# Mutating a minibinder against a TusA-related sulfurtransferase

The target is a TusA-related sulfurtransferase from Aquificota, possibly a single domain of the protein.

Target sequence: MAENLENINPDIVHDATGTYCPIPITELAKVVKQAKTGQIIELQADDEGAIQDVPAWCETTGNEYLGYIDEDGLLRFFVRKTQE

Starting minibinder: GNKIKDKVKRILAEAFADFKEFVRRIRRRADDDDDDDDDDEARRIIYRGYLLFATTAWLEIEDEIEDEEDEELREEVLRLANEFLEELREEFLG

Computed backbone of the complex, before any changes:
Amino acid sequence: MAENLENINPDIVHDATGTYCPIPITELAKVVKQAKTGQIIELQADDEGAIQDVPAWCETTGNEYLGYIDEDGLLRFFVRKTQE
Amino acid sequence: GNKIKDKVKRILAEAFADFKEFVRRIRRRADDDDDDDDDDEARRIIYRGYLLFATTAWLEIEDEIEDEEDEELREEVLRLANEFLEELREEFLG
């Protein structure tokens, strides 16, 4: 089922704005490591490279990528932890 | 005192060596097949490997500087690490 991103209530919101590769991904990795399986993380970034990096990281690590919302340069990535 | 910078450079050098060997193995496999589709897959695998090696190195550096009270030094170390990881990305994926 495709989720409506506007209706997602993330369990964790993490701010990685003001950074660039690889920092948004290292911040995501830290948050996902601390999260419980099934929790949804919203990673906030403003580096356009994250658009490519976040889904690639999720695919590689086996976590679920739900998509992102671009709010005038604020990128809100939604990830569900599916690995321990 | 640039002792912490030396530790960070060692962490980065070790990550670089590991990633370089990883890349060598992947590229050797692609060269043996002599297939353009294998070259594209190798690049994708290397890109994903870079993300894992870079995040691992970054997290180790953050652990190393966690107790450093000199904020200016902490920021400089993180800039050094970021520059190194960007150069690594360009060298193998650019």

All structures and binding outcomes here are computational predictions, and none has been measured.

## Step 1: D35S and T55V

Together, D35S and T55V are predicted to be neutral. Binder position 35 lies in a loop and makes no lasting target contact with either side chain. On helix 2, valine replaces threonine's hydroxyl with a methyl and rests against the same target residues, I25 and T26. Elsewhere, binder R89 loses touch with target C21. The starting design remains the parent sequence.

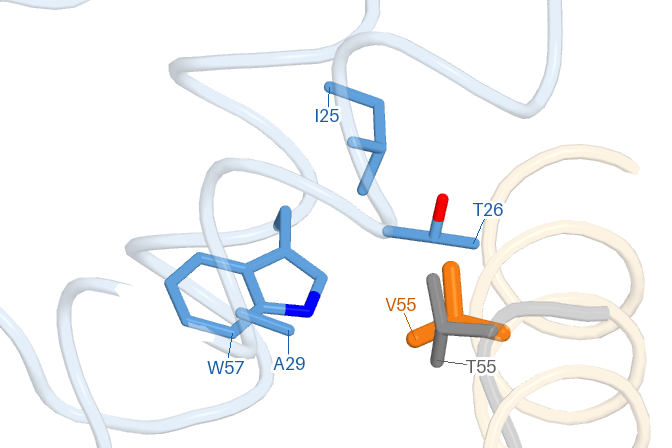
T55V beside target I25, T26, A29 and W57, with the old side chain gray, the new one orange and target residues blue. Dashes in these pictures mark polar contacts in a single prediction; some don't hold up in repeat predictions, and the text doesn't count them.

## Step 2: W58L

W58L is computed to be unfavorable. The tryptophan on binder helix 2 covers target I23 and T26, and with leucine the complex cannot be modelled reliably. Leucine is still hydrophobic, so the missing ingredient may be the broad surface of the indole. W58 stays.

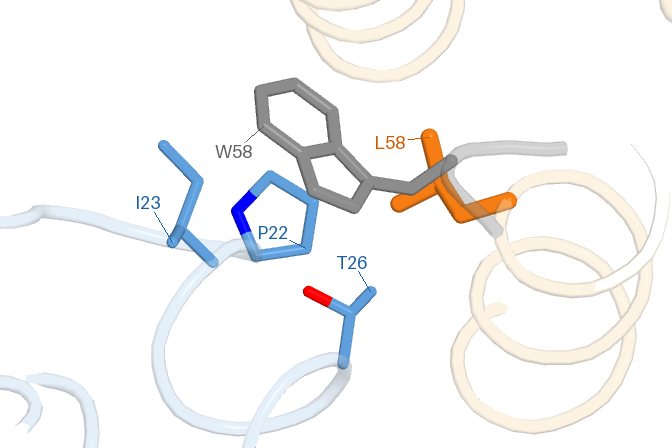
W58L with target P22, I23 and T26.

## Step 3: L51I and A54K

The prediction for L51I with A54K is deleterious, and neither is kept. On binder helix 2, L51 nestles against target D53, A56 and W57, while A54 meets target P22. The variant has no dependable placement. Isoleucine's branching near the backbone could spoil the fit, as could a long, charged lysine in alanine's space.

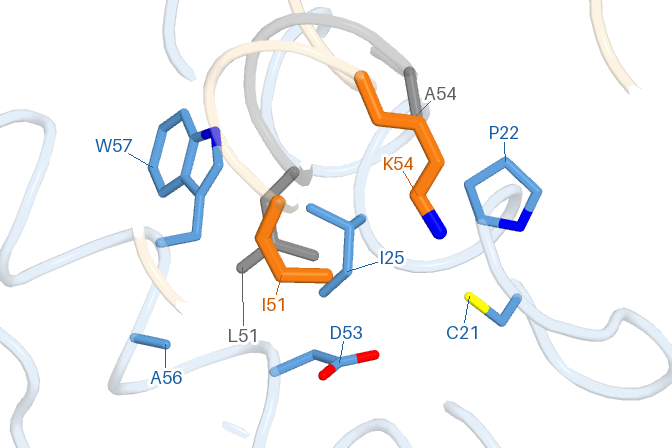
L51I and A54K among target C21, P22, I25, D53, A56 and W57.

## Step 4: L85Y

L85Y, on helix 3, is predicted to be harmful and is dropped. The leucine makes a nonpolar contact with the ring of target P22, whereas the tyrosine variant has no convincing binding mode. Aromatic rings often pair well with proline, but this spot may be shaped for a compact aliphatic group.

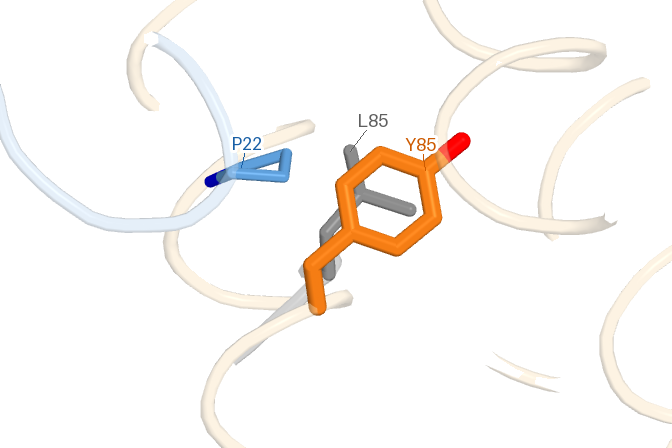
L85Y next to target P22.

## Step 5: T55V and W58Y

Combining T55V with W58Y is computed to be unfavorable, so the parent sequence stands. The original residues lie over target I23, I25 and T26, and their replacements leave the docking uncertain. Since valine was tolerated in step 1, suspicion falls on tyrosine, which, like leucine, offers less surface than tryptophan.

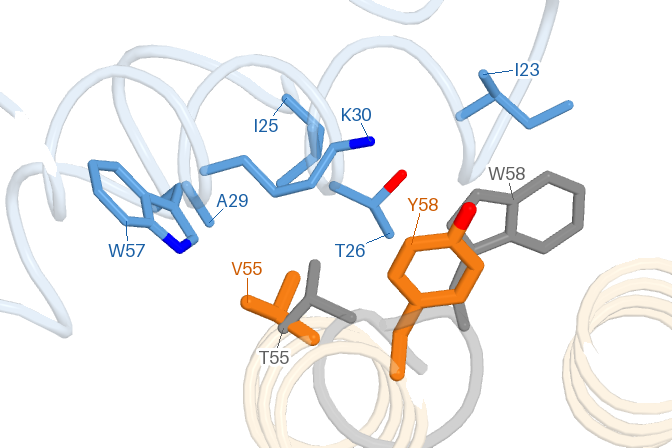
T55V and W58Y with target I23, I25, T26, A29, K30 and W57.

## Step 6: L51K

On its own, L51K is predicted to be deleterious. No trustworthy complex emerges, although lysine might seem a natural partner for target D53. The leucine also touches target A56 and W57, and burying a charge there probably costs more than a salt bridge could repay. L51 is retained.

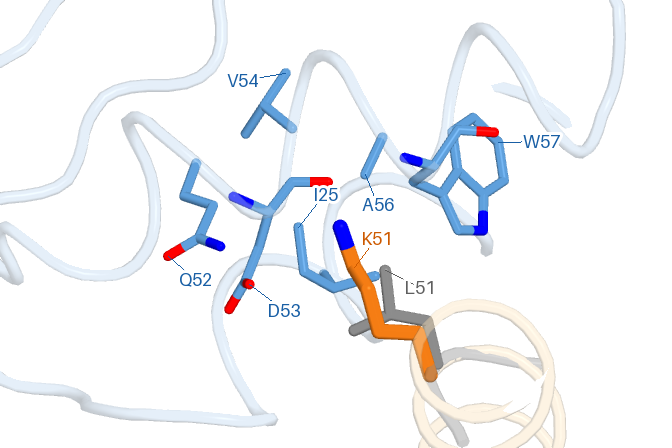
L51K, laid onto the earlier design's pose, with target I25, Q52, D53, V54, A56 and W57.

## Step 7: L85P

L85P is predicted to be harmful and is also discarded. The leucine that meets target P22 is gone, and the binder's position becomes unclear. Like tyrosine, proline presumably fails to reproduce leucine's shape, and because it has no backbone NH it may also distort helix 3.

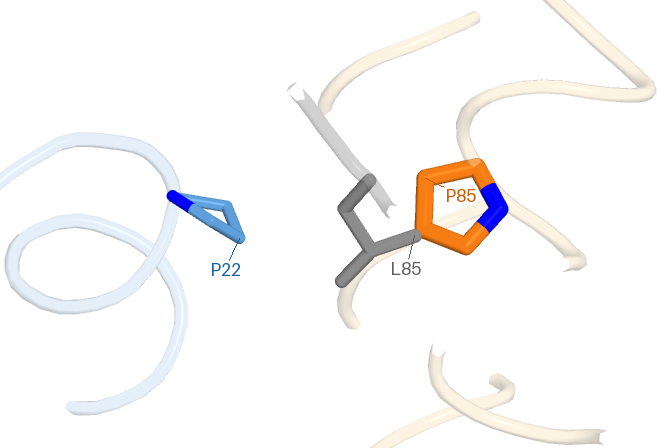
L85P beside target P22.

## Step 8: T55V and E86R

T55V with E86R is computed to be strongly favorable, and this becomes the parent sequence. V55 keeps the contacts with target I25 and T26. On helix 3, E86 only grazes target Y20 and C21, whereas R86 lies against Y20, and binder Y47 gains a hydrogen bond to the backbone of target Q52.

Arginine's long chain and flat, positive tip suit an aromatic ring. The neutral result in step 1 points toward E86R as the larger contributor, although it is not tested alone.

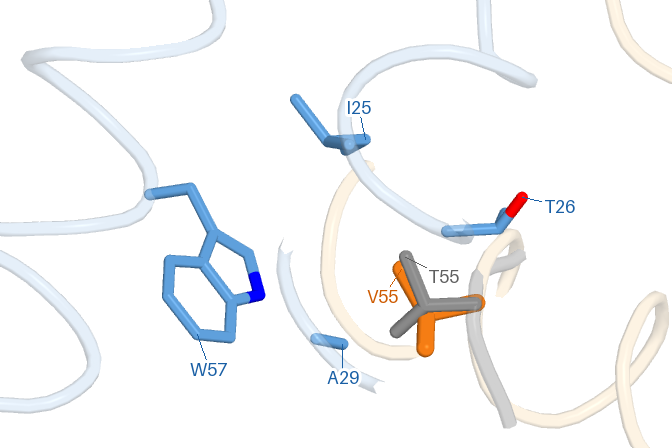
T55V with target I25, T26, A29 and W57.

## Step 9: Y47H

Y47H is predicted to be beneficial and is carried forward. On helix 2, histidine keeps tyrosine's contacts with target Q52 and A56 and its hydrogen bond to target D53, giving up the bond to the Q52 backbone. Binder R48 now reaches target A56, binder Y50 meets target C21, and binder L52 shifts from target T60 to W57. The smaller ring plausibly lets the helix settle more snugly.

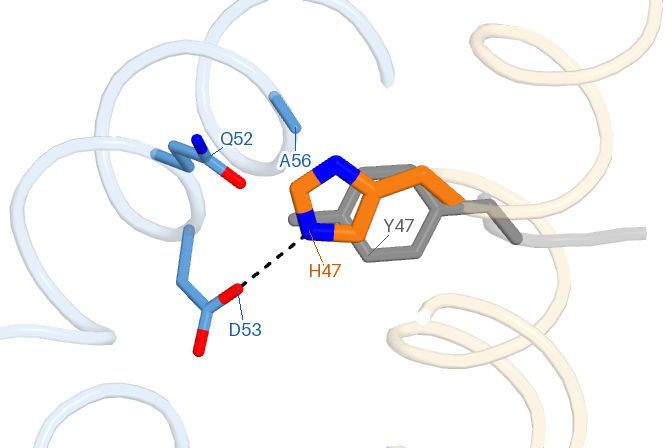
Y47H with target Q52, D53 and A56.

## Step 10: E62R

The charge reversal E62R is predicted to be very harmful and is rejected. On helix 2, glutamate forms a salt bridge with target K30, and arginine pairs with target E27 instead. Meanwhile binder L52 and V55 lose target W57, and binder L59 loses K30. The new ion pair seems to come at the expense of packing along the helix.

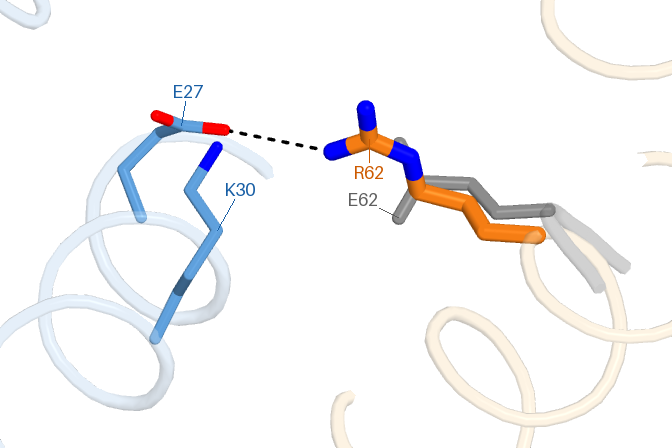
E62R with target E27 and K30.

## Step 11: L51Q and L85F

L51Q with L85F is computed to be highly unfavorable, leaving the parent sequence unchanged. The leucines contact target D53, A56 and W57 and target P22, respectively, and without them no credible complex is found. A polar amide at 51 and a bulky ring at 85 both echo earlier losses, so either could be responsible.

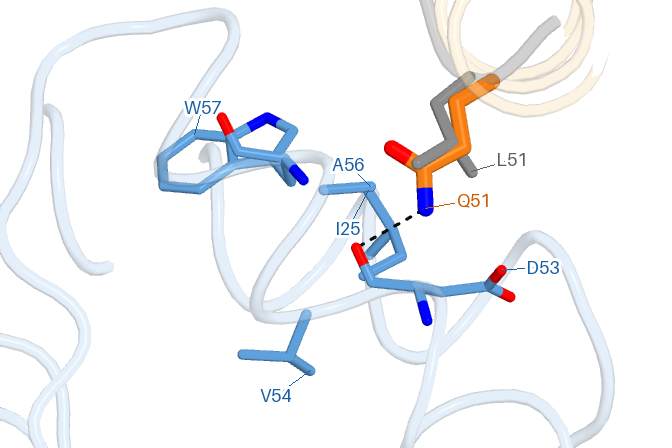
L51Q among target I25, D53, V54, A56 and W57.

## Step 12: A54S and V55T

Making A54S and V55T together is predicted to be deleterious, and neither is adopted. Serine still touches target P22. Threonine holds target I25 and T26 but lacks valine's contact with target W57. Binder L52 also loses W57, and binder R48 loses target A56. The added hydroxyls probably suit this largely nonpolar patch poorly, though their effects cannot be separated.

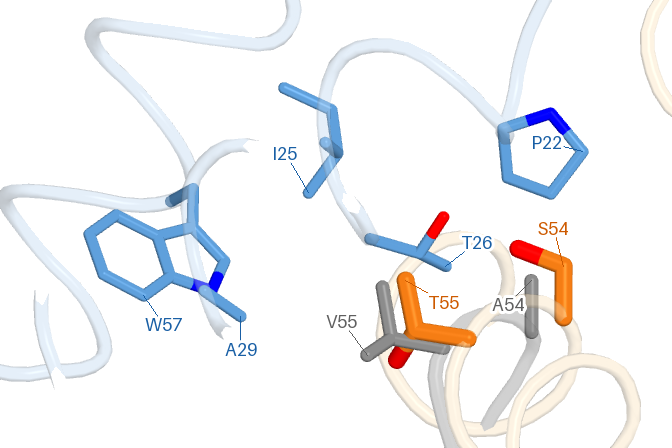
V55T and A54S with target P22, I25, T26, A29 and W57.

## Step 13: K9R and L59M

K9R with L59M is predicted to be harmless, with no real gain, and the parent sequence stays. Binder position 9, on helix 1, makes no persistent target contact either way. On helix 2, methionine keeps leucine's contact with target K30 and adds target T26, so an extra contact need not improve a design.

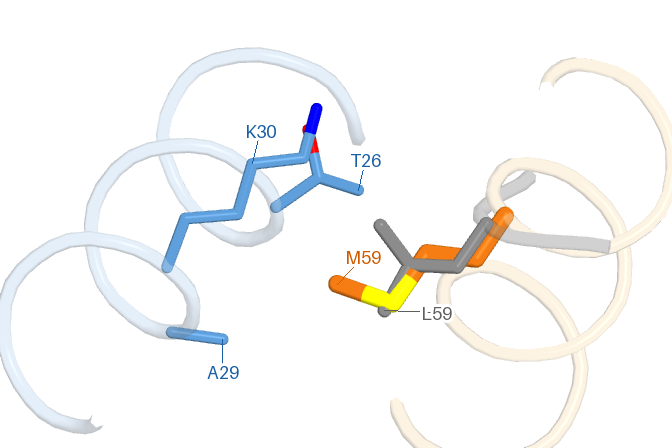
L59M with target T26, A29 and K30.

## Step 14: L51M and N82D

The pair L51M and N82D is computed to be markedly unfavorable and is set aside. Methionine keeps target D53 and A56 but trades W57 for I25, and binder L52 slips from target W57 to T60. On helix 3, N82 hydrogen-bonds to the backbone of target C21 and leans on I23, while aspartate scarcely reaches either. Losing asparagine's amide donor could matter, as could the altered packing.

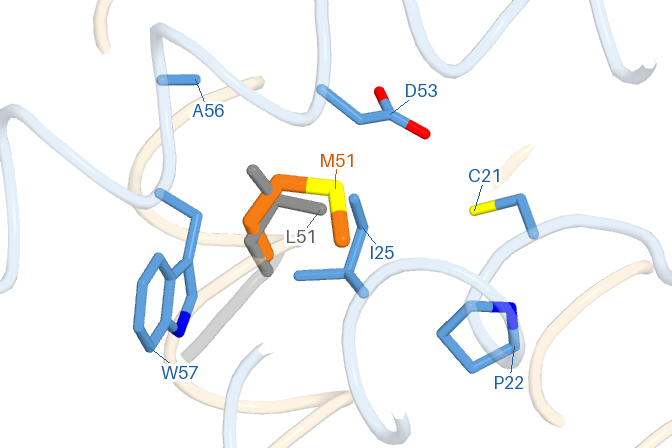
L51M with target C21, P22, I25, D53, A56 and W57.

## Step 15: R48Q and R89K

R48Q with R89K is predicted to be helpful, giving a new parent sequence. On helix 2, R48 touches target A56 and forms a salt bridge with target E59. Glutamine lets go of A56 and hydrogen-bonds to E59, while binder R44 takes over the salt bridge. On helix 3, K89 preserves arginine's contact with target C21 and its salt bridge to target D53. The rearrangement around E59 is a plausible source of the gain, but lysine may contribute too.

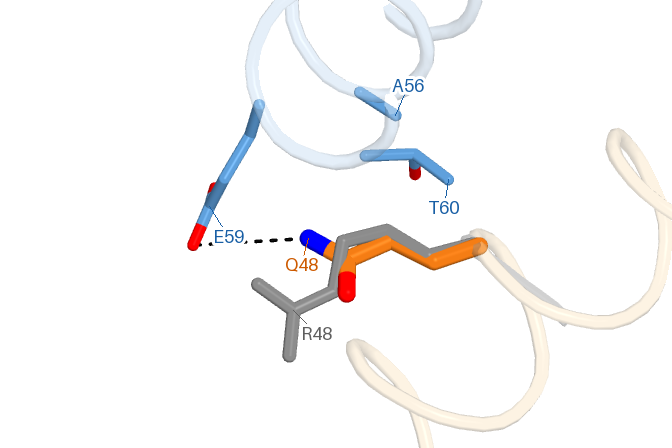
R48Q with target A56, E59 and T60.

## Step 16: A13E and L85H

For A13E with L85H, the prediction is severely deleterious, and both are dropped. Binder position 13, on helix 1, has no stable target contact before or after. Histidine still meets target P22, but binder A54 loses P22, and binder L52 and V55 lose target W57. Binder L51 picks up target I25, and L52 moves to target T60. A poorly fitting ring at 85 may displace helix 2, though an effect of A13E on the fold cannot be excluded.

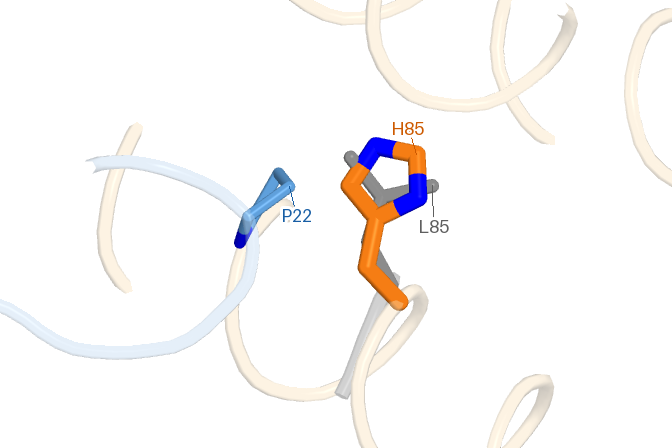
L85H next to target P22.

## The final design

The best design is the one from step 15, carrying Y47H, R48Q, T55V, E86R and R89K. Its interface is modelled with confidence, and its predicted binding is far better than the starting design's.

Final sequence: GNKIKDKVKRILAEAFADFKEFVRRIRRRADDDDDDDDDDEARRIIHQGYLLFAVTAWLEIEDEIEDEEDEELREEVLRLANEFLRELKEEFLG

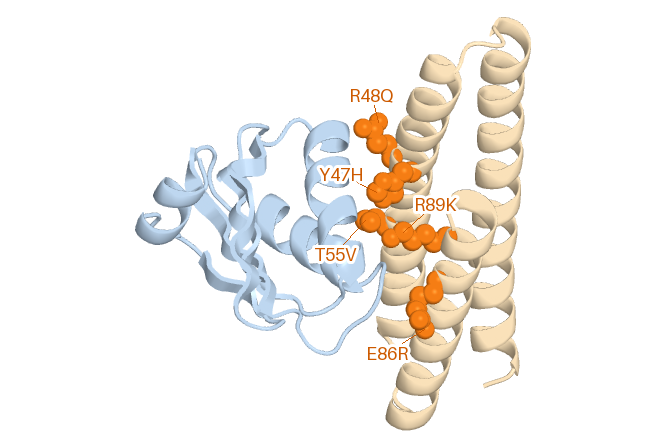
The final complex, with the target pale blue, the binder pale orange and side chains that differ from the start as orange spheres.

## What this target wants

The predictions favor a closely fitted nonpolar core across target P22, I23, I25, T26, A56 and W57. The binder supplies leucines at 51, 52 and 85, a small alanine at 54, valine at 55 and a broad tryptophan at 58. Position 59 appears to accept leucine or methionine.

Around that core, they favor matched polar partners: binder H47 and K89 for target D53, binder R44 and Q48 for target E59, and binder E62 for target K30. The target's loop is met by binder R86 at Y20 and by binder Y50 and N82 at C21.

They argue against shrinking binder W58, reversing the charge at 62, or replacing L51 or L85, where every variant tried fares worse. With more doubt, since these come from paired mutations, they also disfavor lysine at 54, hydroxyls at both 54 and 55, and aspartate at 82.